Biochemist: A phenylalanine sits near the end of a target helix, with lysines close by. The protein is aspartyl-tRNA amidotransferase from the Patescibacteria group, possibly just one domain of it.

The target sequence is: MSLAEQINQDFLVAFKSKNSDVVAVLRMLKSSLTNKEIEKKLPKSEALSDDDVIAIIKSEIKKRKDSYTSYTEANRNDLAEKEEQEIKILEKYLPEQMSDDQIKDIVLQVVTETGASSPADFGKVMGAVMAQTKNQADGQLVSSLVKAVLAK

The starting minibinder, 85 residues long, is: GSKNYSKAYIEREIEEAAEDLISVMPEDPEDLSDDAKNEIASDIAEYFVKEGIITEEQKEEYKAVALAAILRQIEILAEEKRRNQ

In silico complex, binder last:
């Protein structure tokens, strides 16, 4: 079952259970998926790839993390809590994330395999690490680790 | 809290909610009983009350709008099935 199908199934369950907070988040997510389908000109019978769905979910989570920080800094913990609840709903659909140590090991392995030795090699190393870690690693963390390794 | 939403905005939201539900139902929507369609319409109106988009006093008016939206979505899916056969 694709991730898009899982989201549709969960939406129906949440609606029948009258879980309106989950319904609202999943309706927003389904709208974002539909917009992406239109952008990619997918036929109506074709679902988005899991990779596309995960990218959309990560974008929606990032927006909510930014809002969470803003609300916390403004002492609006009521609004920050709502953002946190929505992040938890969305995180359900993400694959298990790699630990910092797992990412570091991959960075060191790629640097060795490519013969990278200087900051000029950043793009080559970054591309290879992102292809290997895919949806299981934060891109900003990977970037900072690659920069740190190549600066030595 | 409740905001003063336009009738056109509310009707568009109801249409989208009906599409979201009807498009993902496991059974053939054409096989839904009248009682099931009315229950879904009531649930859609109640959802928008909980979201603060309509008031409790507006619930019955927009329940009727939701039922009409459900019937339109069922016909759209039935027509799409006939074209794809």

How do they meet?

Structural biologist: That ring is the target's Phe15, and binder Leu21 and Asp43 lie against it. Binder Glu13 and Asp20 form salt bridges with target Arg27, which binder Tyr47 also touches. All the structures and binding effects here come from computation, not measurement. Each round mutates the best design so far, the template.

Biochemist: What does Ser23→Thr do, in the binder's first helix?

Structural biologist: Computed binding stays about level, so the template is unchanged. Neither serine nor threonine makes steady contact with the target.

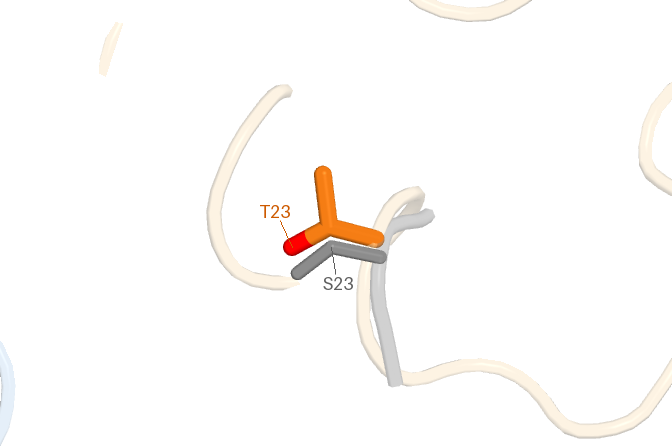
Ser23→Thr, with the old side chain gray and the new one orange; target residues, blue in close-ups, are too distant to appear here. In every panel, a dashed line is a polar contact in that particular model; the description keeps to bonds found in a majority of the models.

Biochemist: And Ala17→Asp, in the same helix?

Structural biologist: Computed binding goes down sharply. Alanine only grazes target Arg27, and the mutant has no reliable placement. Despite that nearby positive charge, the spot may be too enclosed for a carboxylate, which is costly to strip of water.

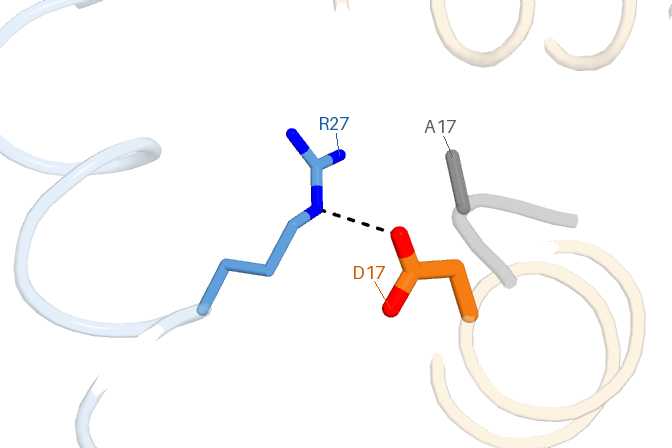
Ala17→Asp beside target Arg27.

Biochemist: What about Asp43→Phe, in the second helix?

Structural biologist: It sends computed binding far down. Aspartate rests on target Phe15 and pairs with target Lys18. Phenylalanine cannot make that salt bridge and may be too bulky, though its own contacts are uncertain.

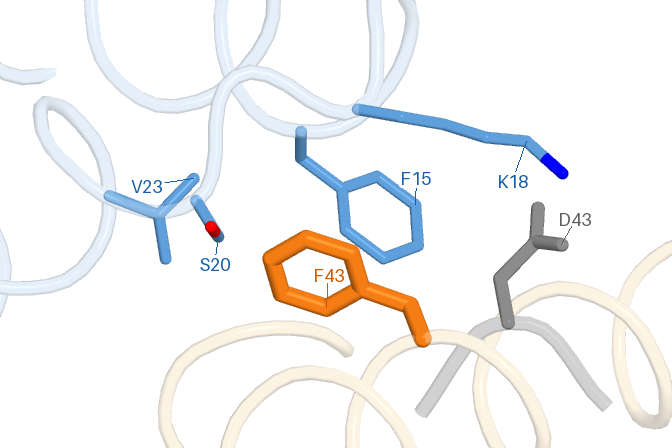
Asp43→Phe with target Phe15, Lys18, Ser20 and Val23.

Biochemist: How does Pro26→Ile + Phe48→Leu + Glu80→Arg fare?

Structural biologist: Computed binding goes down, and no dependable complex emerges. In the template, loop residue Pro26 brushes target Leu12, second-helix Phe48 brushes target Arg27, and third-helix Glu80 pairs with target Lys44. Reversing that charge could repel the lysine, but any of the three mutations could be responsible.

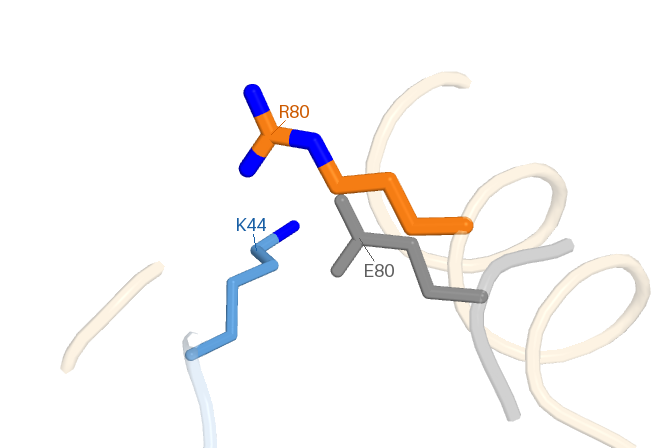
Glu80→Arg near target Lys44.

Biochemist: And Glu16→Met + Glu46→Asp + Tyr47→Phe, across the first two helices?

Structural biologist: Computed binding goes up, and this becomes the template. Tyr47 lies against target Ser20, Val23 and Arg27; Phe47, lacking the hydroxyl, keeps the first two and trades Arg27 for Phe15 and Lys18. Asp46 settles against target Lys18, which glutamate only skims, while Met16 gives up a faint contact with Arg27.

Elsewhere, binder Ala17, Met25 and Lys50 gain contacts with target Phe15, Leu12 and Lys18, respectively. Binder Glu13 loses its salt bridge, Asp20 leaves target Lys30, and Leu21 leaves target Phe11. The binder seems to resettle around Phe15, but no single mutation can take the credit.

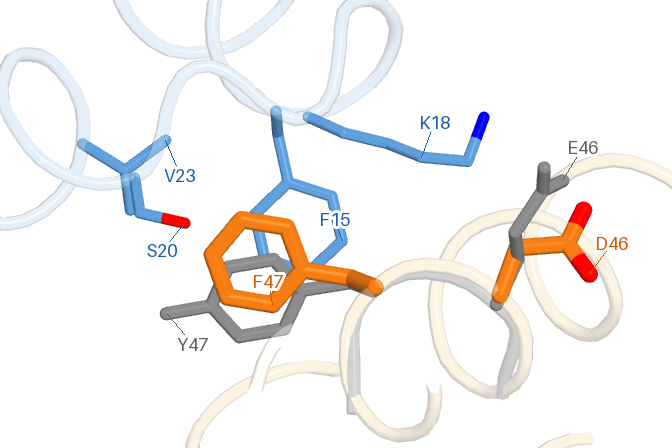
Tyr47→Phe + Glu46→Asp, the old binder laid onto the new pose, with target Phe15, Lys18, Ser20 and Val23.

Biochemist: What happens with Lys50→Arg, in the second helix?

Structural biologist: Computed binding drops steeply. Lys50 lies along target Lys18 and hydrogen-bonds to its backbone. Arginine keeps the charge, so its broader, longer side chain may be the trouble, although the mutant cannot be placed with confidence.

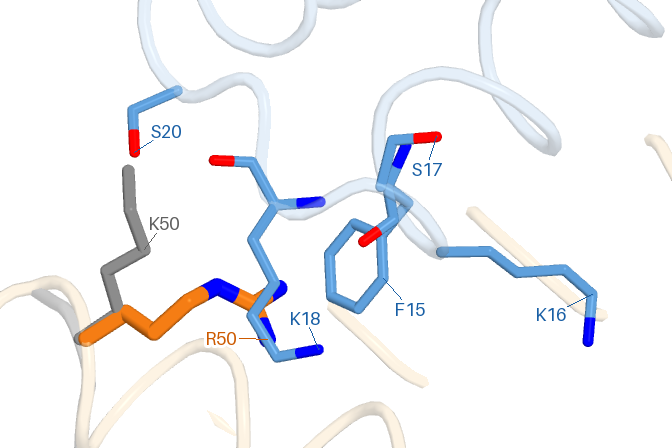
Lys50→Arg, the variant laid onto the earlier pose, with target Phe15, Lys16, Ser17, Lys18 and Ser20.

Biochemist: And Val24→Ser, at the end of the first helix?

Structural biologist: On this template, computed binding goes a long way down. Valine sits against target Asn8 and Phe11, with a backbone hydrogen bond to Gln9. The mutant's position is unresolved; perhaps this arrangement depends on valine's nonpolar surface.

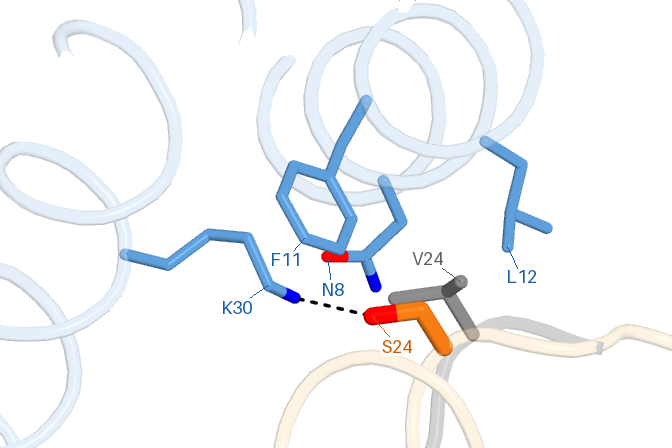
Val24→Ser with target Asn8, Phe11, Leu12 and Lys30.

Biochemist: What about Val24→Thr + Pro26→Asp + Glu39→Asp?

Structural biologist: Computed binding falls heavily, leaving no trustworthy pose. Threonine puts a hydroxyl in place of a valine methyl near target Phe11. Pro26 only skims target Gln9 and Leu12, as second-helix Glu39 does Lys16. Added polarity or a looser loop might contribute, but the effects cannot be separated.

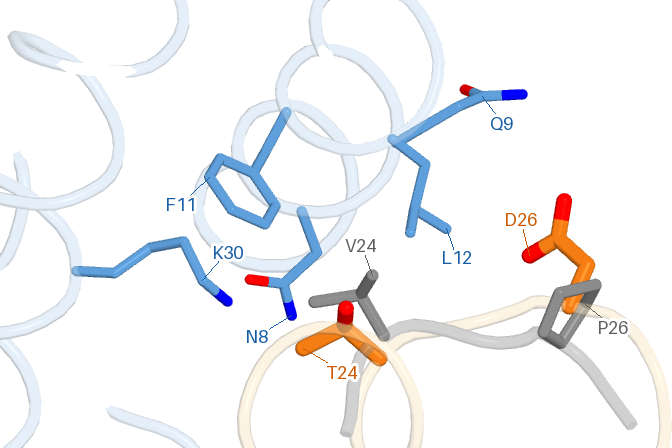
Val24→Thr + Pro26→Asp with target Asn8, Gln9, Phe11, Leu12 and Lys30.

Biochemist: What does Asp20→Asn do, in the first helix?

Structural biologist: Down goes computed binding, by a large margin. Asp20 touches target Phe11 and forms a salt bridge with Arg27. The mutant's contacts are uncertain, but asparagine is similar in size and neutral, which suggests that the charge matters.

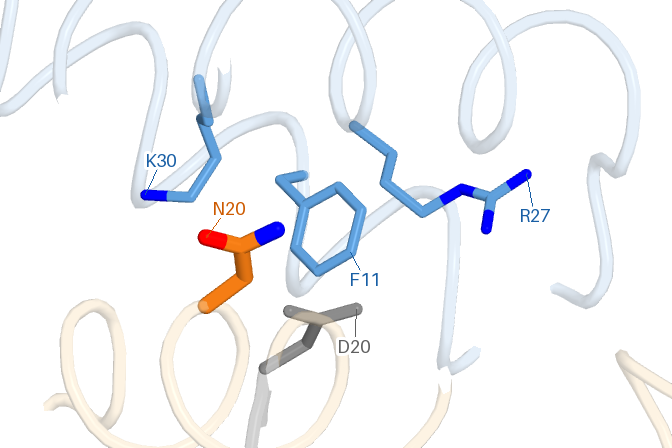
Asp20→Asn with target Phe11, Arg27 and Lys30.

Biochemist: And Val24→His?

Structural biologist: Computed binding goes far down, with no convincing placement. A larger, polar ring may fit poorly in valine's place against target Asn8 and Phe11.

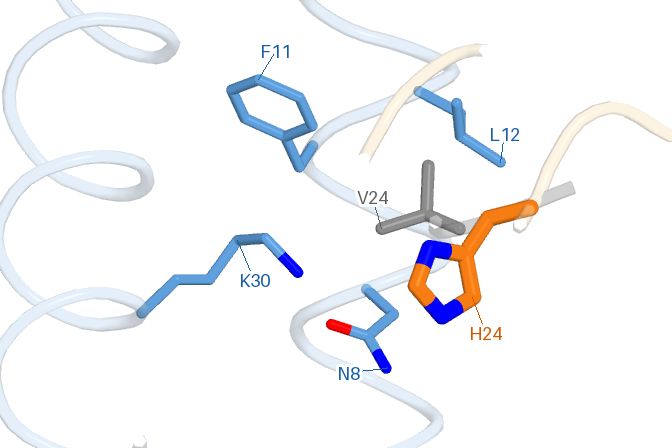
Val24→His with target Asn8, Phe11, Leu12 and Lys30.

Biochemist: How about Lys50→His?

Structural biologist: That takes computed binding up, and His50 joins the template. Histidine still lies against target Lys18, though without lysine's backbone hydrogen bond in this model, and binder Asp46 loses its packing there. The contacts alone don't explain the gain; a mostly neutral ring may be easier to hold beside a positive lysine.

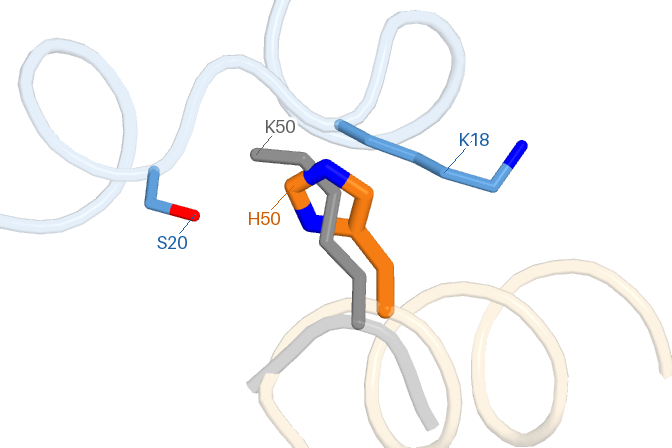
Lys50→His with target Lys18 and Ser20.

Biochemist: And Glu39→Asp + Asp43→Thr + Phe47→Tyr, all in the second helix?

Structural biologist: Computed binding hardly moves, so the template stays. Glu39 now has a salt bridge to target Lys16, and aspartate preserves it. Thr43 keeps Asp43's contact with Lys16 and adds target Phe15, while binder Ile44 loses Phe15. Tyr47 touches the same residues as Phe47, so either ring seems acceptable in this company.

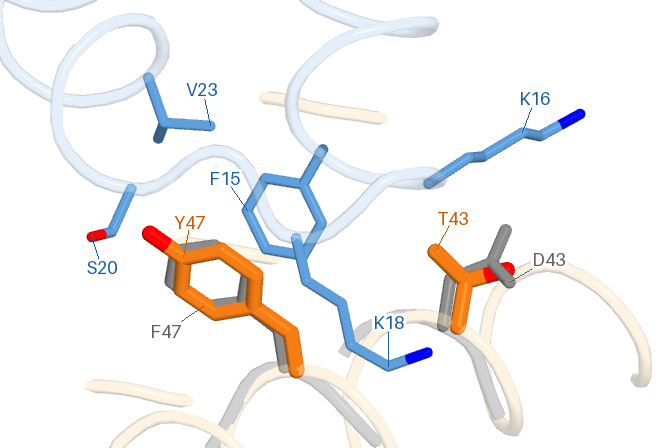
Phe47→Tyr + Asp43→Thr with target Phe15, Lys16, Lys18, Ser20 and Val23.

Biochemist: What comes of Ile44→Gln + Phe47→Leu + Asn84→Gln?

Structural biologist: A large drop in computed binding, and an uncertain complex. Ile44 and Phe47 both press on target Phe15, while third-helix Asn84 scarcely reaches target Lys44. Making one position polar and removing the other's ring plausibly weakens the packing around Phe15, though neither change is isolated.

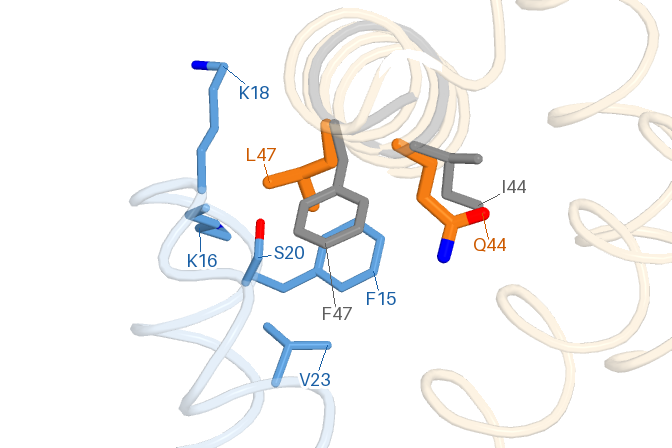
Phe47→Leu + Ile44→Gln, the variant laid onto the earlier pose, with target Phe15, Lys16, Lys18, Ser20 and Val23.

Biochemist: And Val24→Ser, on the current template?

Structural biologist: Computed binding goes up, and Ser24 is carried forward. Here valine touches target Asn8, Phe11, Leu12 and Lys30. Serine keeps Asn8 and Leu12 and hydrogen-bonds to Lys30. Only Lys50→His separates this round from the one where the same mutation fares so badly. Perhaps His50 shifts the binder enough to give the hydroxyl a partner.

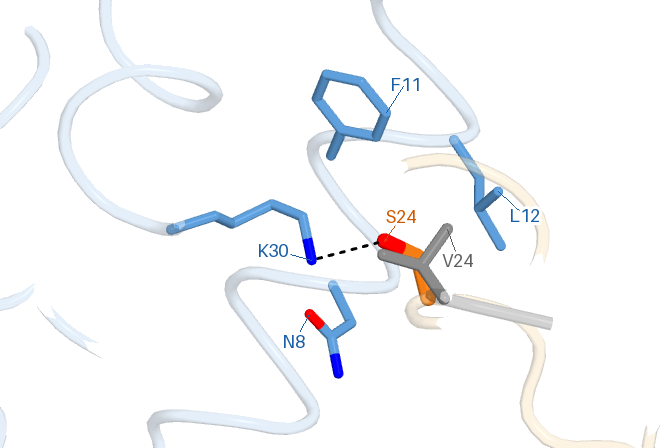
Val24→Ser with target Asn8, Phe11, Leu12 and Lys30.

Biochemist: What about Glu57→Ala, in the third helix?

Structural biologist: Computed binding is essentially unchanged, and the template keeps glutamate. Neither side chain steadily engages the target.

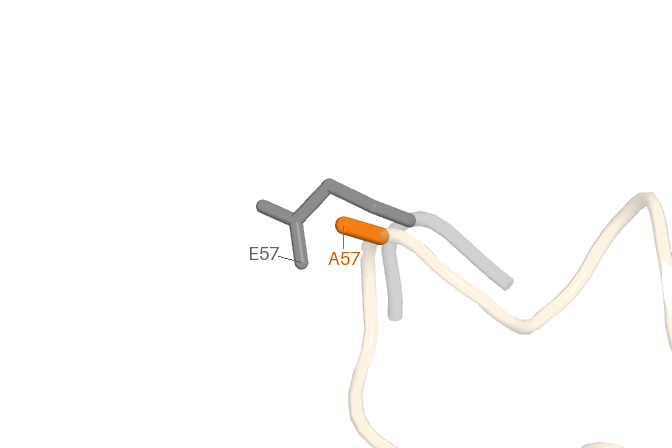
Glu57→Ala, with no target residue near enough to draw.

Biochemist: How does Leu21→Trp + Ser24→His + Glu51→His fare?

Structural biologist: Computed binding goes down a great deal. Leu21 lies against target Phe11 and Phe15, whereas tryptophan meets Leu12, Phe15 and Lys16. His24 adds target Phe11 but touches Lys30 without serine's hydrogen bond. Second-helix Glu51 hydrogen-bonds to target Ser20; histidine just rests there and bonds to the Lys18 backbone instead.

Meanwhile, binder Met25 loses target Leu12, Glu39 loses its salt bridge, and His50 loses a hydrogen bond it makes to the Lys18 backbone in this template. Together, the larger rings seem to displace useful contacts.

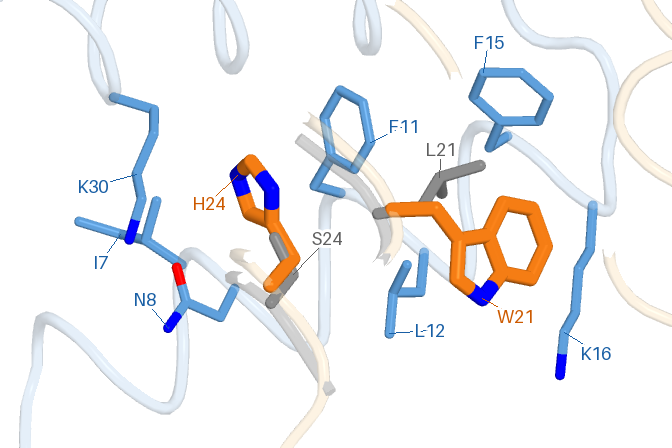
Ser24→His + Leu21→Trp with target Ile7, Asn8, Phe11, Leu12, Phe15, Lys16 and Lys30.

Biochemist: And Ala8→Lys, early in the first helix?

Structural biologist: There is no real change in computed binding, so alanine stays. Neither residue has a lasting contact with the target.

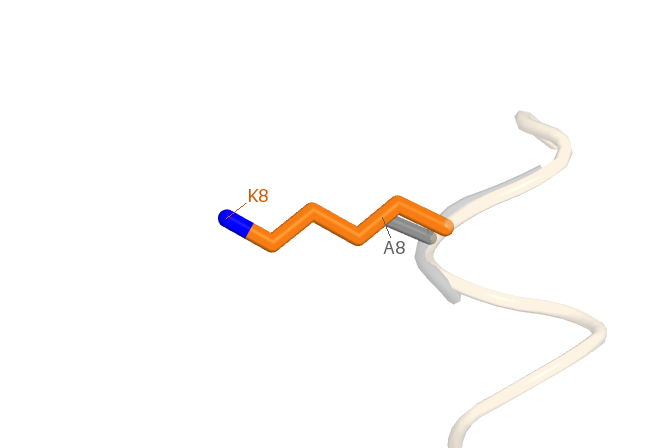
Ala8→Lys, with no target residue close enough to show.

Biochemist: What does Asp46→Ser do?

Structural biologist: Computed binding holds steady, as does the template. Both residues merely graze target Lys18, so the negative charge appears dispensable here.

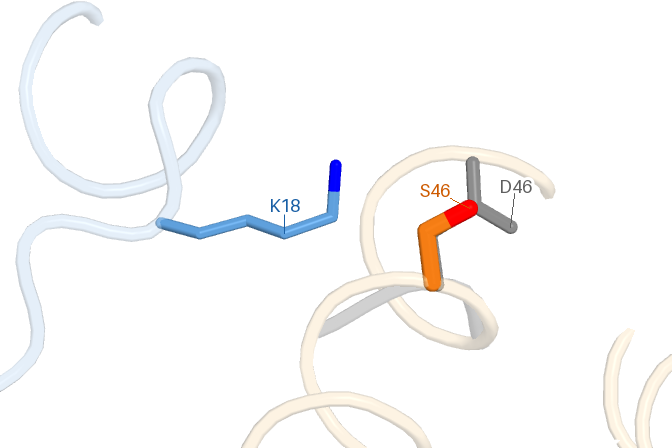
Asp46→Ser beside target Lys18.

Biochemist: And Met25→Leu, in the loop after the first helix?

Structural biologist: Computed binding is about the same, and methionine remains. Both rest against target Leu12, which apparently accepts either nonpolar shape.

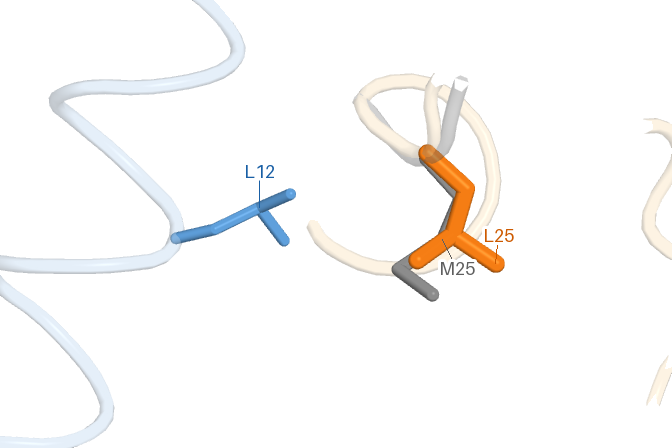
Met25→Leu beside target Leu12.

Biochemist: Which design comes out best overall?

Structural biologist: The one carrying Glu16→Met + Val24→Ser + Glu46→Asp + Tyr47→Phe + Lys50→His. Its computed binding is far above the start's, and its interface is predicted with confidence.

Its sequence is: GSKNYSKAYIEREIEMAAEDLISSMPEDPEDLSDDAKNEIASDIADFFVHEGIITEEQKEEYKAVALAAILRQIEILAEEKRRNQ

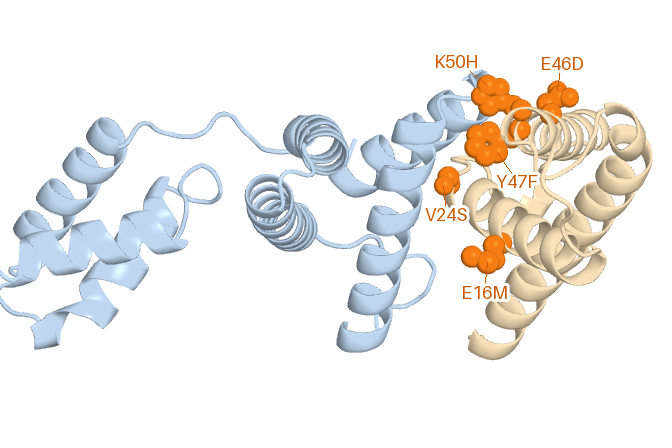
The whole final complex, with the target pale blue, the binder pale orange and side chains that differ from the start as orange spheres.

Biochemist: So what does this target want from a binder?

Structural biologist: The predictions favor a nonpolar cradle for target Phe15, built from small Ala17, aliphatic Leu21 and Ile44, and an aromatic ring at binder position 47. Methionine or leucine at 25 covers target Leu12.

Around that, they favor polar partners: binder Asp20 for target Arg27, Glu39 and Asp43 for target Lys16, and Glu51 for target Ser20. The case for charge is clearest at 20, while 43 tolerates threonine in one combination. At 50, histidine suits target Lys18 better than lysine does, and far better than arginine. Position 24 depends on context, favoring valine alongside Lys50 but serine, bonded to target Lys30, alongside His50.

They argue against aspartate at 17, removing the charge at 20, and bulky rings at 24 or 43. Tryptophan at 21, glutamine at 44 and leucine at 47 are also suspect, though each appears only with other mutations.